Side-chain swaps in an antibody Fv against a DUF2511 protein

The target is a DUF2511 domain-containing protein from Gammaproteobacteria.

Target sequence: MNIRTTLIVVILFALSGCGQSSSSGLEVSKGEFGESWPFTVESGVVDCVDGQAAIFKTGGTSYQLNGFARSSGYAPIDPIWRENPEIPGVRVNIGSMIDLALEQC

Starting Fv, with its heavy chain (HC) and light chain (LC) each numbered sequentially: VH: EVKLVESGGGLVQPGGSRKLSCAASGFDFNFYRMAWVRQAPGKGPEWVAFIYTFTSTAYYADTVTGRFTISRENAKNTLYLEMSSLRSEDTAMYYCARMLFFGSDITILDYWGQGTSVTVSS VL: DVVMTQTPLSLPVSLGDQASISCRSSQSLLYSDGNTYLHWYLQKPGQSPKLLIYKVSNRFSGVPDRFSGSGSGTDFTLKISRVEAEDLGVYFCSQSVQGPPTFGGGTKLEIK

Folding the sequences together gives this model.
């Protein structure tokens, strides 16, 4: 049994701002994540498709976040994925977006 | 500067229990998946467990499944490893490590702590 | 699990020598995105492993250019063009493409 932390310690991303419930997924934005925001665009929706494909939707395009999404043919995330300022040749850590997307499964 | 400091190791009897802690600083701990990796004397490192950023979702090596529990307290920037039913083969230096993504589920352990030693001996 | 095999187990050198360390994986480390997920770590005496090279040939932050990585598929090499005292320690290769991440048994770089 995976132990779930029900404690959401990141104050802003847990806002009931998911009042955008008329569409699938969880709305996320740069304002909520500050310097940890990994994308070159300012907002979008993280979601889970087919129970395991983590995706990020923005500007009418669905981008892959995890390997299942990539193998399912979703757009590569690379064009909108920020470079890591601390590690040349590596991108900003995307794990939190993957984790939030998978919570939508 | 990224810093990871493990504590809580020591000598323990077979079948015993131990809880390890890892204090993190120098980065936004809440947004990183974290891992425990161990290294038996004279051996290469062995992955033990990792945990998601905002949930309790965790994954374990087969060698520790059912005996070890990874957890985190994001408000305290602290990672934990609860170990039970300890065996002599669990003797190792235990490191916490930060996970970076290359996209997908592909990760790397970019920073490791100093480690804390656990010795399981009668 | 992917088995990582390193040779040699011990590599005695004189300072200033070139050193070459081999790593072989039991399966290809090429992933469907076109990248190869083979990494190198250095563990100096009394220290934890530190990332040296990621994705075959990319030097991690602060790693001198005397370190270079190469290889593809299942066969990989770490080279040190001119060994310095600070390079001594145990080198581990690691894969992160399949299942749990796995590590080689290590190659100890030491003075003759």
């Amino acid at each position: 049994m995976n132990i779930r932390t029900t404690l959401i310690v990141v104050i802003l991303f847990a806002l009931s701002g998911c009042g955008q419930s008329s569409s699938s997924g969880l709305e996320v934005s740069k304002g909520e994540f500050g310097e940890s925001w990994p994308f070159t665009v300012e907002s979008g929706v993280v979601d889970c498709v087919d129970g395991q494909a983590a995706i990020f939707k923005t500007g009418g395009t669905s981008y892959q976040l995890n390997g299942f999404a990539r193998s399912s043919g979703y757009a590569p995330i690379d064009p909108i994925w920020r470079e890591n300022p601390e590690i040349p040749g590596v991108r900003v850590n995307i794990g939190s977006m993957i984790d939030l997307a998978l919570e939508q499964c | 500067e990224v810093k990871l400091v493990e504590s809580g190791g020591g000598l323990v009897q077979p079948g015993g229990s131990r809880k390890l802690s890892c204090a993190a600083s120098g980065f936004d701990f809440n947004f990183y998946r974290m891992a425990w990796v161990r290294q038996a004397p004279g051996k290469g490192p062995e992955w033990v467990a990792f945990i998601y950023t905002f949930t309790s979702t965790a994954y374990y090596a087969d060698t520790v499944t059912g005996r070890f529990t990874i957890s985190r307290e994001n408000a305290k920037n602290t990672l934990y490893l609860e170990m039970s039913s300890l065996r002599s083969e669990d003797t190792a230096m235990y490191y916490c490590a930060r996970m970076l993504f290359f996209g997908s589920d592909i990760t790397i352990l970019d920073y490791w702590g100093q480690g804390t030693s656990v010795t399981v001996s009668s | 699990d992917v088995v990582m095999t390193q040779t040699p187990l011990s590599l005695p050198v004189s300072l200033g020598d070139q050193a070459s360390i081999s790593c072989r994986s039991s399966q290809s480390l090429l992933y469907s995105d076109g990248n190869t997920y083979l990494h190198w770590y250095l563990q100096k005496p009394g220290q934890s492993p530190k990332l040296l090279i990621y994705k075959v040939s990319n030097r991690f932050s602060g790693v001198p250019d005397r370190f270079s990585g190469s290889g593809s598929g299942t066969d990989f090499t770490l080279k040190i063009s001119r060994v310095e005292a600070e390079d001594l320690g145990v080198y581990f290769c690691s894969q992160s493409v399949q299942g749990p991440p796995t590590f080689g048994g290590g190659t100890k770089l030491e003075i003759k």

All structures and changes in binding described here are computed predictions, and none has been checked by measurement.

The first design carries HC S56T, in CDR-H2, and the modelled interaction is essentially unchanged. Neither serine nor threonine makes a lasting contact with the target, so the added methyl group has no evident partner, although the pose moves. The starting Fv remains the best design so far.

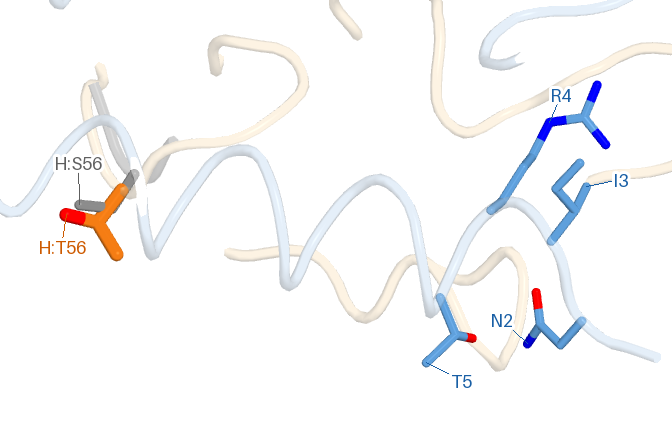
HC S56T near target N2, I3, R4 and T5, with the old side chain in gray, the new one in orange and target residues in blue. The close-ups each come from a single predicted structure, whose polar contacts are dashed; only those that persist from model to model count as bonds in the text.

With HC D105N, in CDR-H3, the modelled interaction gets weaker. The aspartate grazes target N66 and G67, whereas the neutral asparagine keeps no steady contact. The pose shifts, letting HC F101 form a backbone hydrogen bond with target I94 and HC F102 rest against target W81, but these gains do not compensate. The negative charge may help position the loop, and D105 stays.

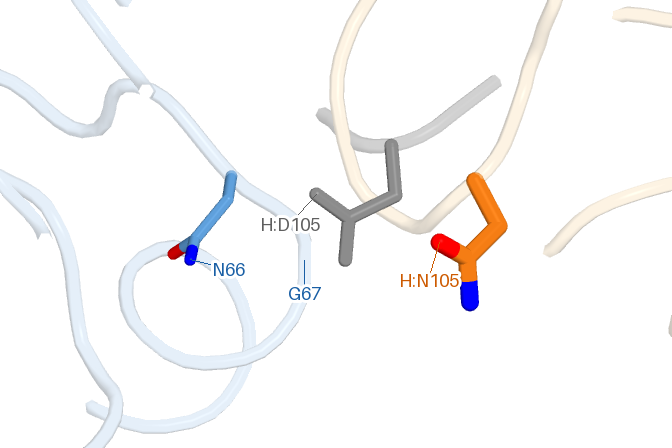
HC D105N beside target N66 and G67.

The next design combines HC R33A + LC F60Y, and the modelled interaction becomes much weaker. In CDR-H1, R33 lies against target D99 and forms a salt bridge with it, while in CDR-L2, F60 leans on target I87. After the swaps, no reliable pose emerges. Loss of the charge pair is a plausible cause, but the added hydroxyl at LC 60 could also contribute. Both swaps are dropped.

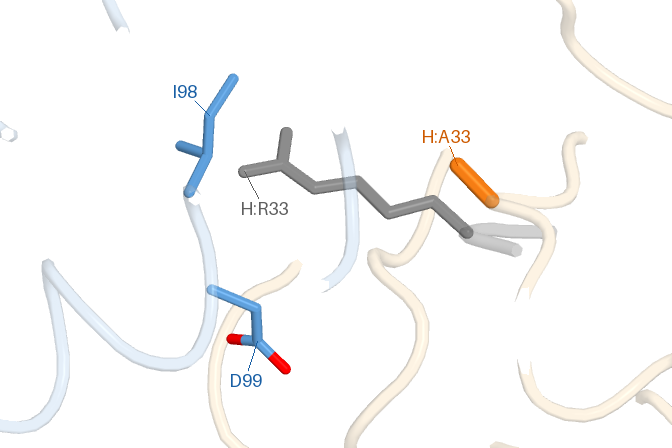
HC R33A with target I98 and D99.

HC Y32I + HC S104Y also weakens the modelled interaction. In CDR-H1, isoleucine still meets target N93, as the tyrosine did. In CDR-H3, where serine lay against target N66, the new tyrosine also reaches target R70 and hydrogen-bonds to target Q64. However, the pose moves, and the backbones of HC F31 and F101 lose their hydrogen bonds to target N93, which bonds to the backbone of HC M99 instead. This rearrangement may outweigh the new contacts. Neither swap can be blamed alone, and neither is kept.

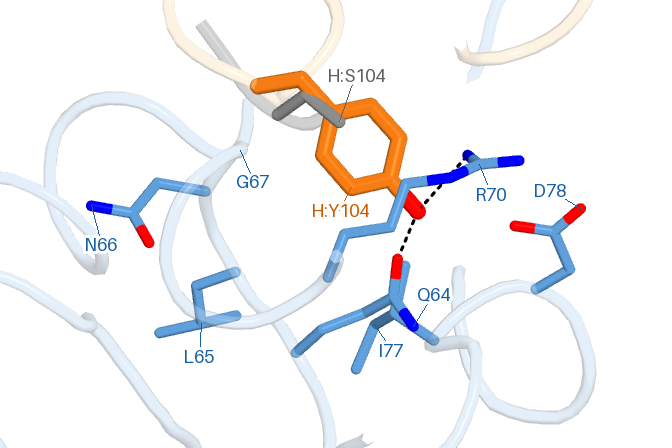
HC S104Y among target Q64, N66, R70 and their neighbours.

Making HC F102L, in CDR-H3, gives a stronger modelled interaction. Phenylalanine only brushes target W81 and V90, and leucine only brushes W81, so the contacts do not explain the gain. A smaller hydrophobic side chain may simply be easier to accommodate. This becomes the best design so far, and F102L is carried forward.

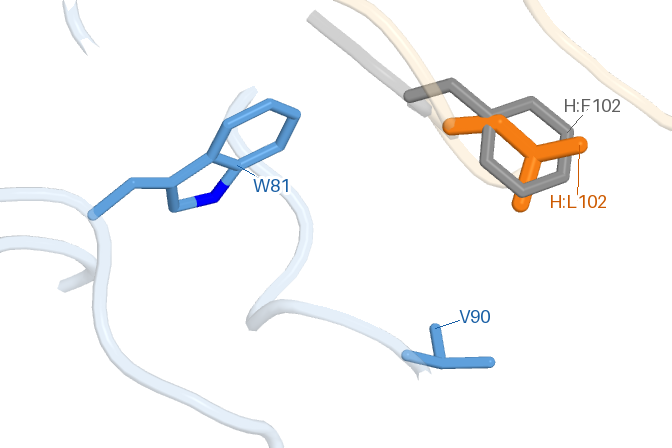
HC F102L near target W81 and V90.

When HC F31Y + HC Y32L is added in CDR-H1, the modelled interaction weakens sharply. Tyrosine at 31 still covers target F33, S36 and S96, and leucine at 32 still meets target N93, but the pose shifts. Target N93 again trades its hydrogen bonds with the HC 31 and 101 backbones for one with HC M99. HC L100 also loses its packing on target N93, and HC T53 its packing on target D99, while HC F54 gains target F33. Keeping a side chain's neighbours evidently does not guarantee the backbone geometry around it. The pair is discarded.

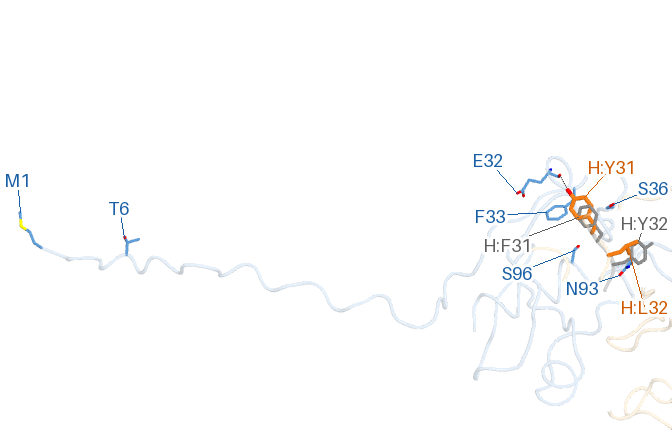
HC F31Y + HC Y32L with target F33, S36, N93, S96 and nearby residues.

LC Y31R, in CDR-L1, leaves the modelled interaction much weaker. Both side chains merely skim target G67, and the losses appear elsewhere. LC D33 comes away from target R70, and target N93 loses both the packing of HC L100 and the backbone hydrogen bond from HC F101. A positive charge may be unwelcome near target R70, or the tyrosine ring may support neighbouring loops. The tyrosine is retained.

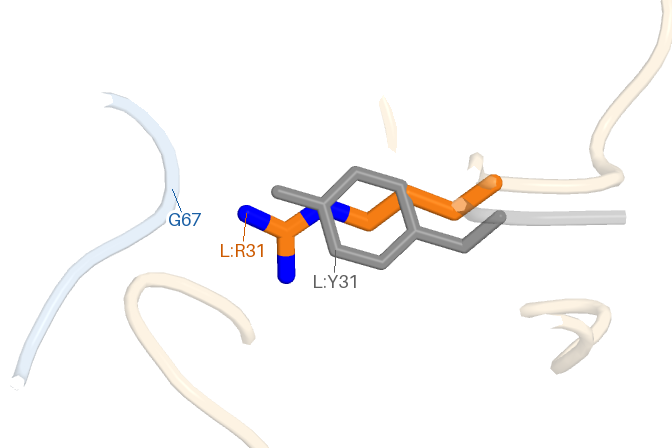
LC Y31R next to target G67.

For HC Y52G + HC F101Y, the modelled interaction is again far weaker. In CDR-H2, Y52 lies across target D99 and L102, whereas glycine hardly reaches D99. In CDR-H3, tyrosine at 101 keeps the phenylalanine's contacts with target G95 and I98 and also packs against target W81, N93 and I94, but the backbone hydrogen bond to N93 disappears. HC L100 and S104 lose their packing too. Either the space left by glycine or the extra hydroxyl could be responsible, and both swaps are set aside.

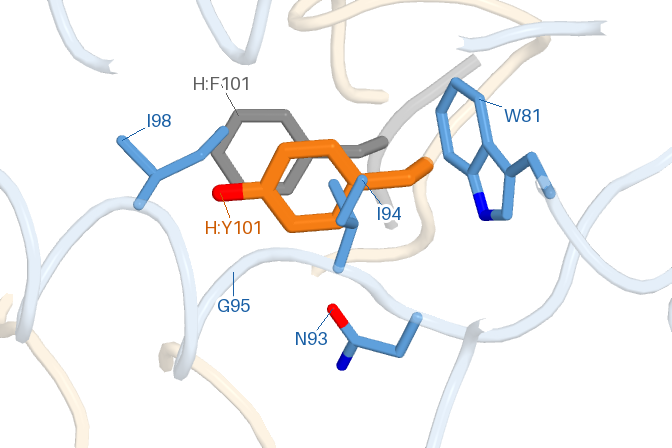
HC F101Y among target W81, N93, I94, G95 and I98.

With HC S104I, the modelled interaction grows stronger. Serine packs only against target N66, while isoleucine extends to target L65 as well. A branched aliphatic side chain probably suits this partly hydrophobic patch, enough to offset the lost contact between LC D33 and target R70. The earlier tyrosine here came with a second swap, so it does not set a size limit. S104I joins F102L in the best design so far.

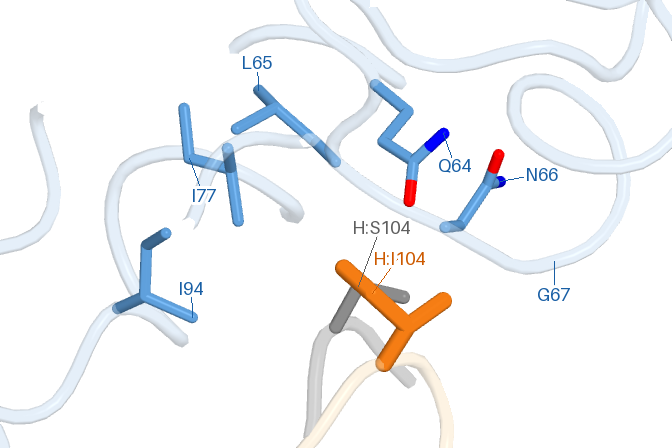
HC S104I beside target Q64, L65, N66 and surrounding residues.

A much weaker modelled interaction follows HC F31W. Tryptophan keeps the phenylalanine's packing on target F33, S36 and S96 and its backbone hydrogen bond to target N93. It even adds a hydrogen bond to target S36, but HC D28 loses its own bond to that serine. This exchange hardly explains so large a drop, and the bulkier ring may fit the site poorly. F31 stays.

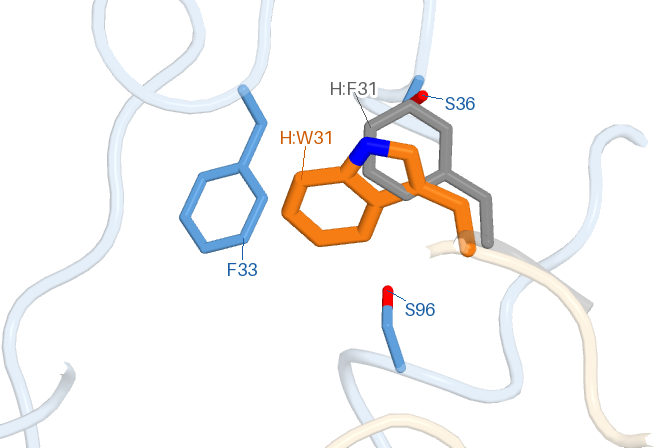
HC F31W with target F33, S36 and S96, the old binder laid onto the new pose.

The pair HC Y52L + HC G103N strengthens the modelled interaction. Leucine at 52 holds the contact with target D99 but gives up target L102. Asparagine at 103, in CDR-H3, only grazes target W81, as glycine did. The clearest gain lies elsewhere, in a new salt bridge between HC D105 and target R70. Replacing the flexible glycine might settle the loop and align these charges, but the effects of the two swaps cannot be separated. Both enter the best design so far.

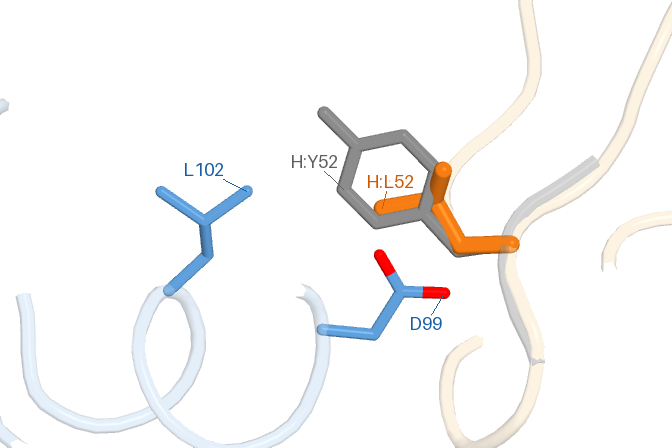
HC Y52L with target D99 and L102.

HC Y32F makes no appreciable difference to the modelled interaction. Phenylalanine sits against target N93 just as tyrosine does, which suggests that the hydroxyl contributes little. The best design so far keeps its tyrosine.

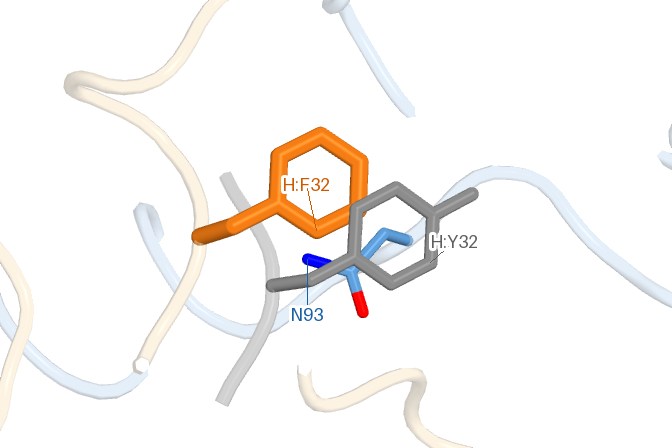
HC Y32F beside target N93.

After HC L102S + HC I104V, the modelled interaction is considerably weaker. Serine at 102 loses even the leucine's light touch on target W81. Isoleucine at 104 now spans target Q64, L65 and N66, and the shorter valine gives up Q64 while picking up W81. Elsewhere, HC R33 no longer packs against target D99, and HC F54 meets target I3. Trimming hydrophobic bulk from CDR-H3 may loosen its fit, though the share of each swap is unknown. Neither is adopted.

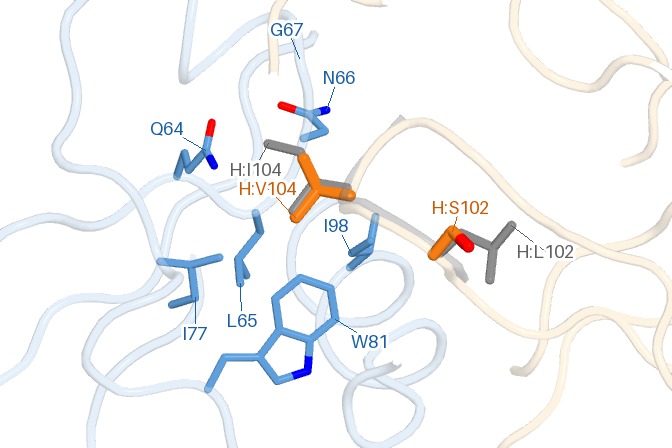
HC L102S + HC I104V with target Q64, L65, N66, W81 and nearby residues.

The modelled interaction holds about steady with HC T55S, in CDR-H2. Both residues make only glancing contact with target E103, so the threonine methyl group appears dispensable. With nothing gained, T55 remains.

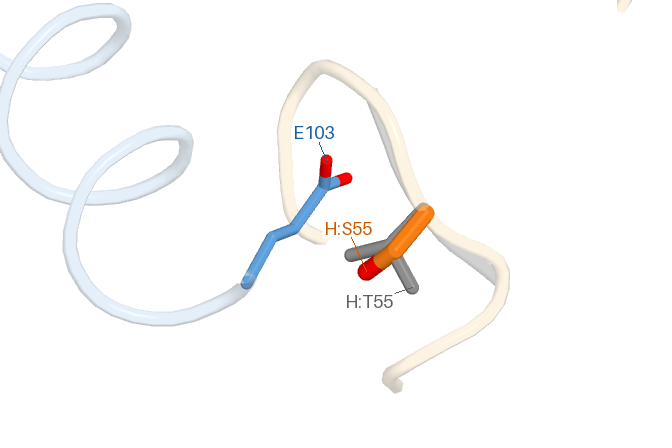
HC T55S near target E103.

HC Y32G makes the modelled interaction far weaker. Glycine has no side chain to lay against target N93, which once more loses its hydrogen bonds to the HC F31 and F101 backbones and pairs with HC M99. A new contact between HC T55 and target E103 does not make up for this. The same switch accompanied isoleucine and leucine at 32, but not phenylalanine, suggesting that an aromatic ring here helps hold target N93 between CDR-H1 and CDR-H3. The swap is rejected.

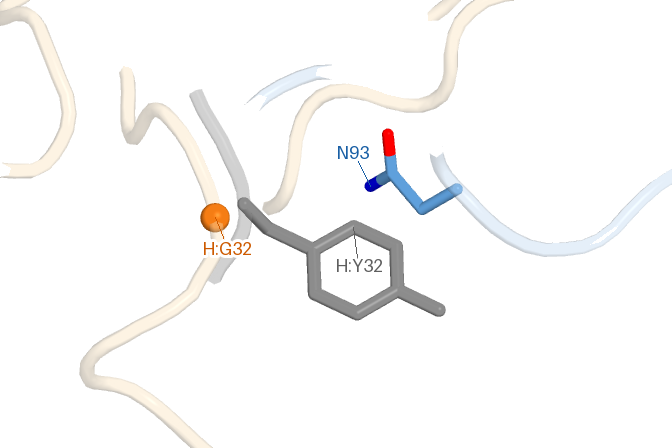
HC Y32G beside target N93.

The best design overall carries HC Y52L + HC F102L + HC G103N + HC S104I, with the LC unchanged. Its modelled interaction is much stronger than that of the starting Fv, and its interface is predicted with confidence.

Final sequence: VH: EVKLVESGGGLVQPGGSRKLSCAASGFDFNFYRMAWVRQAPGKGPEWVAFILTFTSTAYYADTVTGRFTISRENAKNTLYLEMSSLRSEDTAMYYCARMLFLNIDITILDYWGQGTSVTVSS VL: DVVMTQTPLSLPVSLGDQASISCRSSQSLLYSDGNTYLHWYLQKPGQSPKLLIYKVSNRFSGVPDRFSGSGSGTDFTLKISRVEAEDLGVYFCSQSVQGPPTFGGGTKLEIK

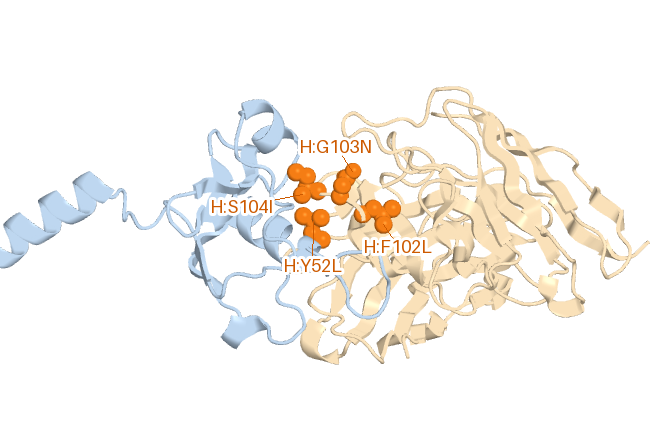
The whole final complex, with the target in pale blue, the binder in pale orange and the side chains that differ from the start as orange spheres.

Against this target, the predictions favor a binder that holds target N93 through the backbones of HC F31 and F101, supported by tyrosine or phenylalanine at HC 32 and leucine at HC 100. Phenylalanine is the preferred ring among those tried at HC 31, against target F33, S36 and S96, and the safer choice at HC 101, against target I94, G95 and I98. Target D99 is met by the positive charge of HC R33, hydrogen bonds from HC T53 and packing from HC L52, with HC F54 covering target S96 and L100 nearby.

The predictions also favor leucine at HC 102 and isoleucine at HC 104, the latter lying along target Q64, L65 and N66. Target R70 pairs with aspartate at HC 105 and hydrogen-bonds to LC Y31, while LC Y54 and F60 cover the target loop from I87 to V90. HC 55 and 56 tolerate serine or threonine. The changes to avoid are losing the ring at HC 32, tryptophan at HC 31, neutralizing HC D105, arginine at LC 31 and, less certainly, removing HC R33 or shrinking HC 102 and 104 together. Added contacts are a poor bargain in these models when they come at the cost of the backbone hydrogen bonds that HC 31 and 101 make to target N93.